# Minibinder design against a bacterial SEFIR domain-containing protein

Target sequence: MNDKNNSNENPKLFISYSWSSPDHEEWVLNLAEELVAAGVNVILDKWDLKEGNDAYAFMEKMVTDPDINKVILICDKEYAEKADDRSGGVGTETQIISQEIYEEVDQNKFVGIVKERDEDGKAYLPTYYKSRIYIDLSDEEEYAKNFERLVRWIYDKPLHIKPPIGEKPYL

Starting minibinder: MERNFTPEEKKAYEKYKKIIELAVEDGVLKNKEAARLAYYYGFLSVQGIKDYLARRLKKKSGKNGLWEKYKKLLNQ

Co-folded model of the target and the binder:
């Protein structure tokens, strides 16, 4: 997977999300359009899933496809609940994602995107993702900064790079 | 991380800033959307911002002539 056409030109990214509401779908579409503007080759059901196609097979294929460099998980309430209940359109997809995340502590293919929080400020996340670092797009005032963080993750170009380790002191 | 813009980039960003200001005045964009787009100057390419702004304005323009107004300004 990591040996394919890597991300130096147009990284290929799949957006995994729940069809929670028309407003949520529009929010996802806008994010996809922003990512295209950032040079990302976005795979989205509204663009790439044709009439008559099997939506579950499409989603399963996208998360297993070695040509897909990155997958973002749009975590709203319905996405997290469906992932934990293993129901609806994310059942087989959830099993594949959780297994791949479980296999590698330092996996670099999947990142959770927090789209909304509850009244107490708690992020909606699938159980398999709760211990992992996410990107927060739920706060409109921080959105653009965190979108840049997302793009940097997609291109493997982090903002903060560990400097070289210095010499041991004289002990 | 600050970088110097080329004269071409600066001219393009000033044009897009003016178009965004007109769109806010016309009620097509909100101030929060304008602020997000301003953050993207220097992060996204000039072409990326143009393409995204065009798609956003086309989608949010519901009245006769408003999209054609912005389309002309974007292509000048």
């Amino acid at each position: 997977m990591n040996d394919k056409n890597n991300s130096n030109e147009n990284p290929k990214l799949f957006i995994s999300y729940s069809w929670s509401s028309p407003d949520h779908e529009e929010w996802v579409l806008n994010l996809a359009e922003e990512l295209v503007a950032a040079g990302v080759n976005v795979i989205l059901d509204k663009w790439d899933l044709k009439e008559g196609n099997d939506a579950y097979a499409f989603m399963e294929k996208m998360v297993t496809d070695p040509d897909i460099n990155k997958v973002i998980l749009i975590c709203d309430k319905e996405y997290a609940e469906k992932a934990d209940d293993r129901s609806g359109g994310v059942g087989t997809e959830t099993q594949i994602i959780s297994q791949e995340i479980y296999e590698e502590v330092d996996q670099n293919k999947f990142v959770g995107i927090v789209k909304e929080r509850d009244e107490d400020g708690k992020a909606y996340l699938p159980t398999y993702y709760k211990s992992r670092i996410y990107i927060d797009l739920s706060d409109e005032e921080e959105y653009a900064k965190n979108f840049e963080r997302l793009v940097r993750w997609i291109y493997d170009k982090p903002l903060h790079i560990k400097p070289p380790i210095g010499e041991k002191p004289y002990l | 991380m600050e970088r110097n813009f080329t004269p071409e980039e600066k001219k393009a960003y000033e044009k897009y800033k003016k178009i965004i200001e007109l769109a806010v005045e016309d009620g097509v964009l909100k101030n929060k959307e304008a602020a997000r787009l301003a953050y993207y100057y220097g992060f996204l390419s000039v072409q990326g911002i143009k393409d995204y702004l065009a798609r956003r304005l086309k989608k949010k323009s519901g009245k006769n002539g408003l999209w054609e107004k912005y389309k002309k300004l974007l292509n000048q």

All structures and binding effects here are predicted by computation, with no experimental measurement behind them.

## Helix 2 and its neighbours

Design 1 combines Y40F in binder helix 2 with F43R in the following loop, and predicted affinity falls sharply. In the starting design, Y40 hydrogen-bonds to target E34 and lies against A144 and F147, while F43 rests on target F147, E148 and V151. The variant cannot be placed reliably. Removing the hydroxyl and putting a charge on a largely nonpolar patch could both contribute.

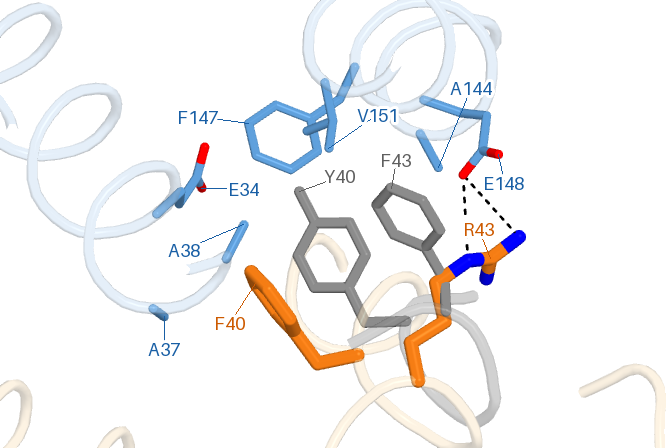
Y40F and F43R near target E34, F147 and V151, with old side chains gray, new ones orange and target residues blue. Here and below, any dashes link polar atoms that lie close in one sampled model; the text follows the consensus of the predictions, so the two can differ.

With R36Q in helix 2 and R55M in helix 3, design 2 ranks lower than the start. Q36 still touches target Y143 but replaces arginine's salt bridges to E34 and E140 with a hydrogen bond to E34. M55 keeps the contact with target E33. Binder K32 gains a salt bridge to target E140, yet removing positive charge probably costs more on this acidic surface.

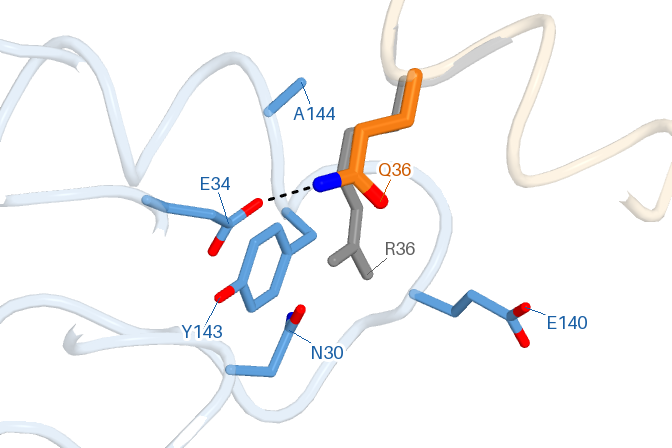
R36Q beside target E34, E140 and Y143.

## The loop and the aromatic centre

Design 3 carries A12Q in helix 1, L44M in the loop, and G65K and W67F in helix 4. It is a better predicted binder and becomes the current lead. L44 touches target A38, whereas the longer, flexible methionine covers A37 as well. The other positions make no lasting target contact, though they may affect the fold, so M44 cannot take sole credit.

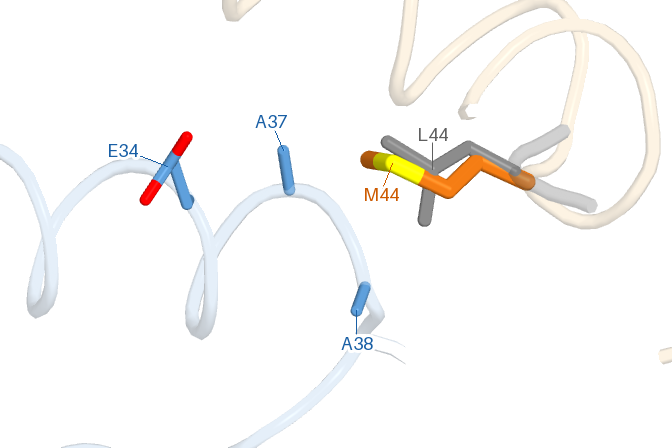
L44M next to target E34, A37 and A38.

Y39F in helix 2, M44F in the loop, and G48S and Y52L in helix 3 make design 4 far inferior to the current lead by the score. Y39 lies along target A144, K145 and E148, hydrogen-bonding to the last, but F39 retains only A144. F44 adds target F147, and position 48 only grazes target A37 either way. L52 stays against target E33 and E34 without tyrosine's hydrogen bond to N30. Binder R55 leaves target E33, while R56 trades its N30 hydrogen bond for packing there and salt bridges to E33 and E34. The shrunken contact at position 39 is one plausible cost.

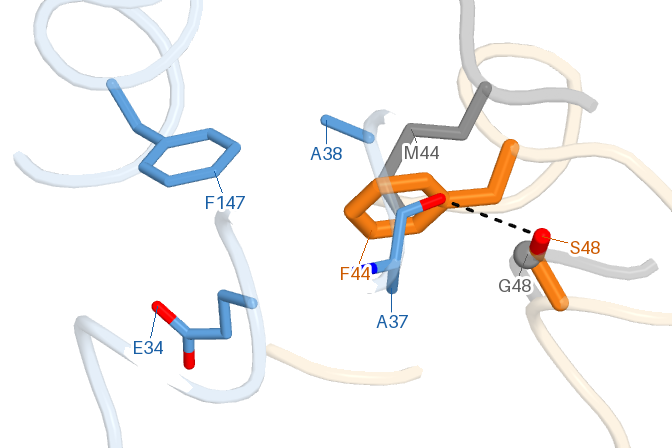
M44F and G48S with target A37, A38 and F147.

Design 5 joins Y40F and M44F to the helix 4 reversion K65G, a combination predicted to be very damaging. No dependable binding arrangement emerges. F40 again lacks the hydroxyl that reaches target E34, and a rigid ring replaces the methionine over A37 and A38. Position 65 has no steady target contact in the current lead. The recurrence of Y40F casts suspicion on it without isolating it.

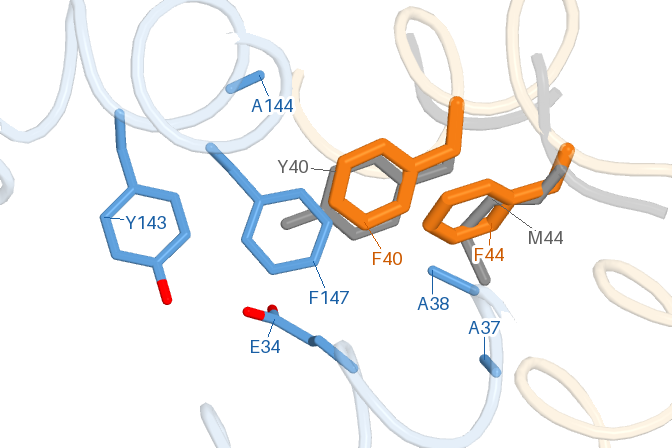
Y40F and M44F among target E34, A37, A38 and F147.

Y40R and the helix 3 mutation R56F give design 6, which ranks far lower. Its placement on the target is uncertain. R40 could in principle pair with target E34, but it lacks the ring that lies against A144 and F147. F56 cannot supply arginine's hydrogen bond to target N30.

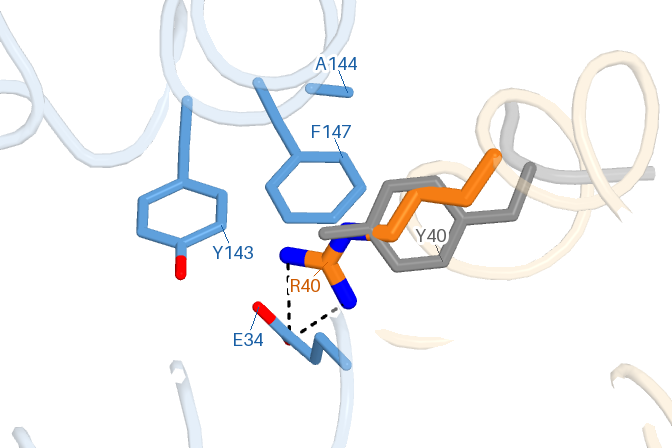
Y40R facing target E34, A144 and F147.

In design 7, K32P, Y39F and Y40F in helix 2 accompany F43N, and predicted affinity falls steeply. The complex is not reliably modelled. The mutations remove the hydroxyls that bond to target E148 and E34, along with the ring covering F147 and V151. K32 only skims target E140 and E141, but proline there could disturb the helix.

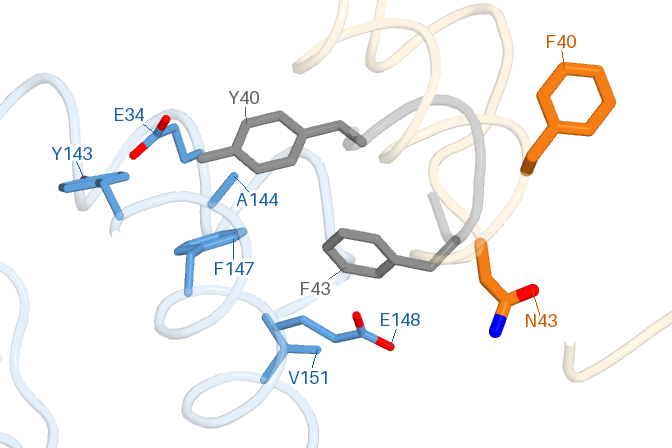
Y40F and F43N laid onto the earlier design's pose, near target E34, F147 and V151.

## Helix 3 and the acidic patch

Design 8 takes M44I in the loop with Y52D, R55D and R56Y in helix 3, and is a much poorer predicted binder. It has no trustworthy position on the target. In the current lead, M44 covers target A37 and A38, Y52 and R56 hydrogen-bond to N30, and R55 forms a salt bridge with E33. Aspartates facing target E33 and E34 would be expected to repel them.

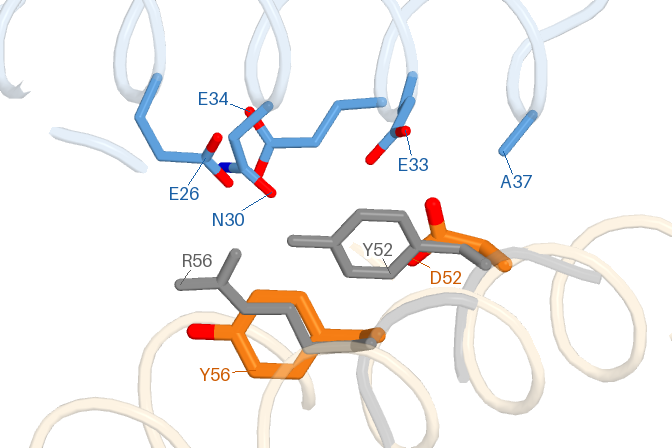
Y52D and R56Y laid onto the earlier design's pose, near target N30, E33 and E34.

Pairing R36F with Y52M, design 9 ranks far below the current lead. Again the binding arrangement is unresolved. Phenylalanine cannot reproduce R36's salt bridge to target E34, and methionine gives up Y52's hydrogen bond to N30. An acidic partner probably suits a nonpolar ring poorly, though the mutations cannot be separated.

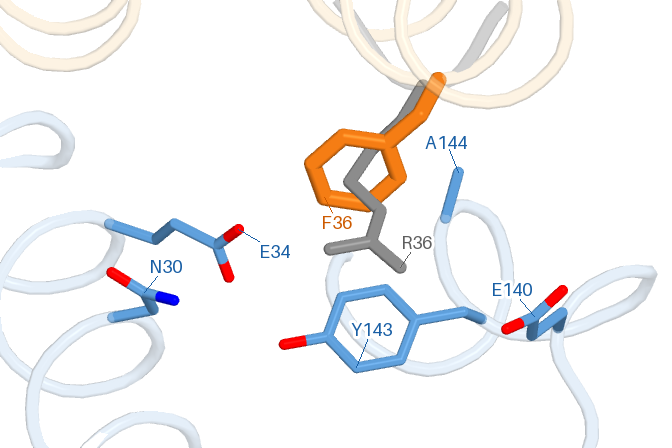
R36F near target E34, E140 and Y143.

Design 10 brings together S45P in the loop and Y52L. The pair is predicted to be advantageous, and this becomes the current lead. Unlike serine, P45 brushes target A37 and A38, and it may stiffen the loop. L52 gives up the hydrogen bond to target N30 but adds A37 to its contacts with E33 and E34. Binder M44 now reaches target F147, and R56 settles against target N30, shifting its hydrogen bond to that residue's backbone. Design 4 also contains Y52L, so its loss there likely reflects the accompanying mutations.

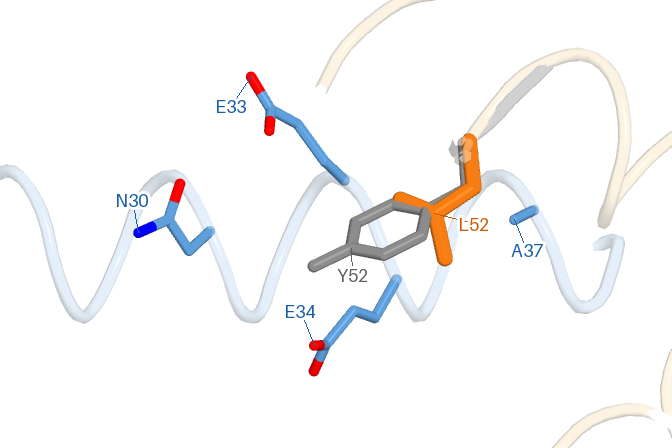
Y52L with target N30, E33, E34 and A37.

With P45F, L52M and R56A, design 11 is a far poorer predicted binder. F45 loses proline's light touch on the target, and M52 exchanges target E33 for F147. A56 reaches nothing, whereas arginine bonds to the backbone of target N30 and forms salt bridges with E33 and E34. Binder R36 gains target A144, but its salt bridge to E34 disappears, as do Y40's contacts with E34. The unravelling of this network around target E34 may explain the fall.

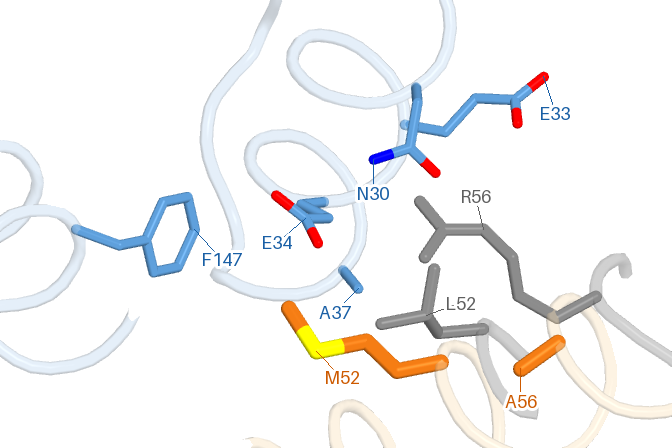
L52M and R56A beside target N30, E33, E34 and F147.

## The rim and the helix 2 face

Design 12 introduces P7E in helix 1 with A35K and Y41L in helix 2. Predicted affinity rises, making it the current lead. A35 makes no steady target contact, but lysine is long enough to form a salt bridge with target E141. Positions 7 and 41 stay off the interface, and binder M44 loses target A38. The new charge pair is the likeliest benefit, although it is not tested alone.

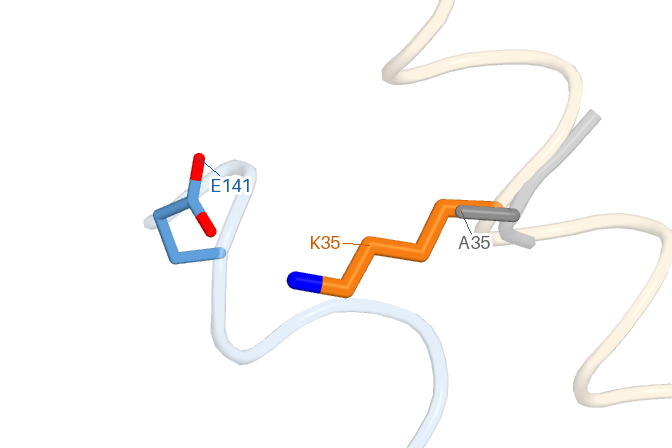
A35K with target E141.

G42R in helix 2 and Y70F in helix 4, together design 13, are predicted to be tolerated, with little change in rank. Neither position holds a target contact before or after, which suggests that added positive charge needs a partner within reach. The mutations are not kept.

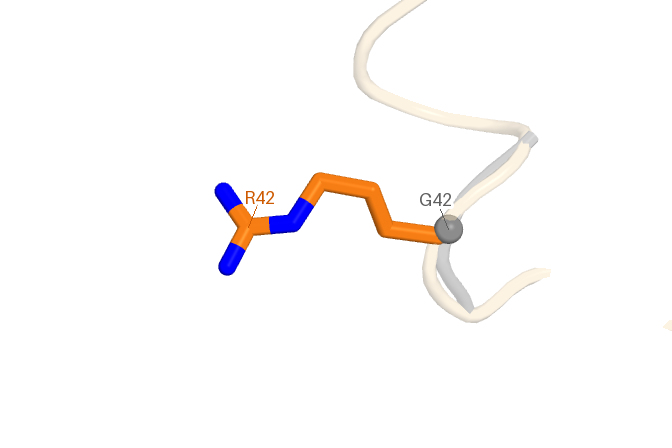
G42R, with no target residue close enough to be drawn.

Design 14 combines R36K, Y39R, Y40W and F43Y, and is inferior by the score. K36 preserves the contacts with target E34 and Y143, and R39 turns the hydrogen bond to E148 into a salt bridge. W40 keeps tyrosine's packing but hydrogen-bonds to target E148 instead of E34. Y43 touches only target E148, leaving F147 and V151. Similar chemistry appears to preserve the binding arrangement, while the lost nonpolar cover and E34 bond may account for the decline.

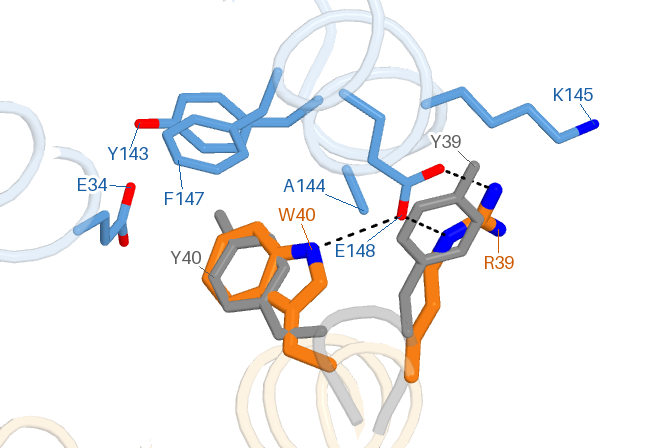
Y40W and Y39R among target E34, A144, K145, F147 and E148.

K32D, R36H, F43W and R56L are combined in design 15, where predicted affinity falls heavily. D32 puts a negative charge beside target E140, formerly lysine's salt-bridge partner. H36 hydrogen-bonds to target E140 and touches Y143 and A144, but the salt bridge to E34 is gone. L56 loses all of arginine's target contacts, and binder M44 leaves target E34. W43 retains target F147, E148 and V151, so the charge changes seem the likelier cause.

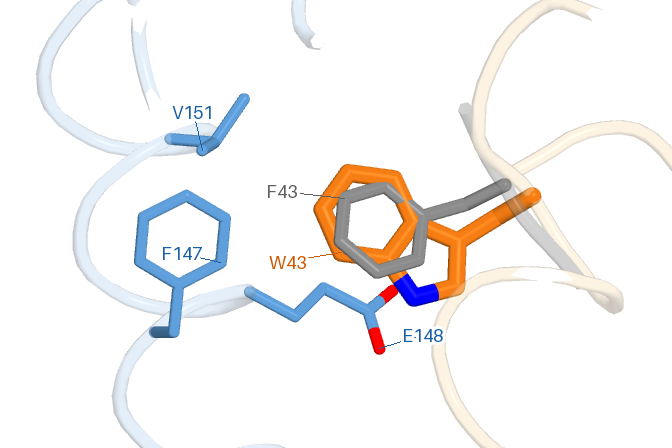
F43W against target F147, E148 and V151.

Design 16 has R3K in the N-terminal loop and K58E in helix 3, and ranks about level with the current lead. Neither position engages the target in either form, which may be why even a charge reversal matters little. The current lead is retained.

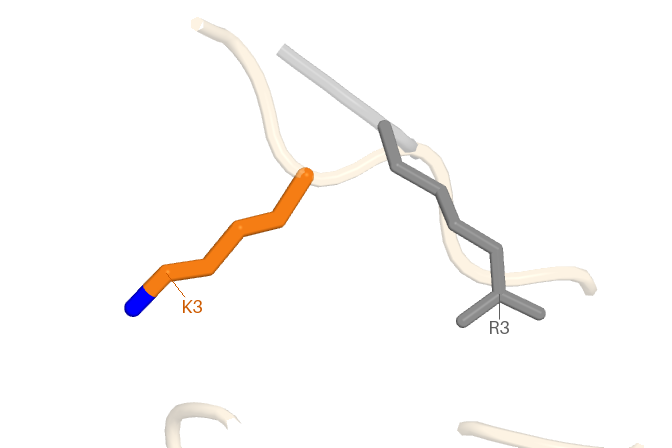
R3K, with no target residue near enough to be drawn.

## The whole interface

Design 12 is the best overall, ranking far above the start with a confidently predicted interface. It carries P7E, A12Q, A35K, Y41L, L44M, S45P, Y52L, G65K and W67F.

Final sequence: MERNFTEEEKKQYEKYKKIIELAVEDGVLKNKEAKRLAYYLGFMPVQGIKDLLARRLKKKSGKNKLFEKYKKLLNQ

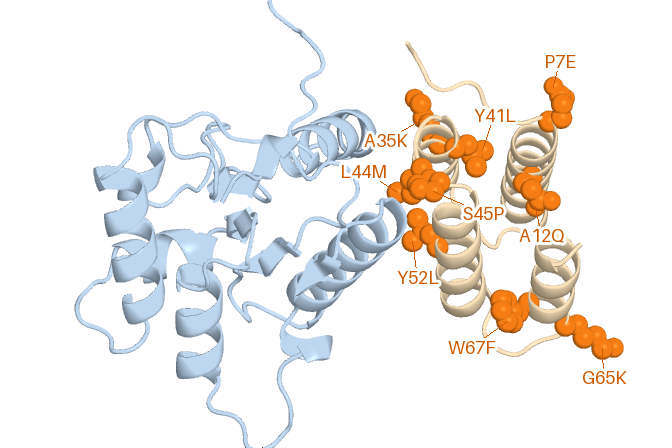
The final complex, with the target pale blue, the binder pale orange and side chains that differ from the start as orange spheres.

The predictions favor an aromatic and nonpolar centre bordered by positive charge, although every design changes several residues and individual preferences remain inferences. Binder Y39 and Y40 suit their sites as tyrosines, with rings against the target's A144 region and hydroxyls bonded to E148 and E34 respectively. F43 supplies a nonpolar ring for target F147 and V151. M44 and L52 offer aliphatic side chains around target A37, accompanied by P45 in the loop.

Around this centre, long basic side chains are favored: binder K32 for target E140, K35 for E141, R36 for E34, R55 for E33, R56 for N30, E33 and E34, and K59 for E26, N30 and E33. The predictions argue against acidic residues facing these glutamates, uncharged replacements at binder positions 36 and 56, loss of either central tyrosine's hydroxyl, and small polar or charged residues in place of F43.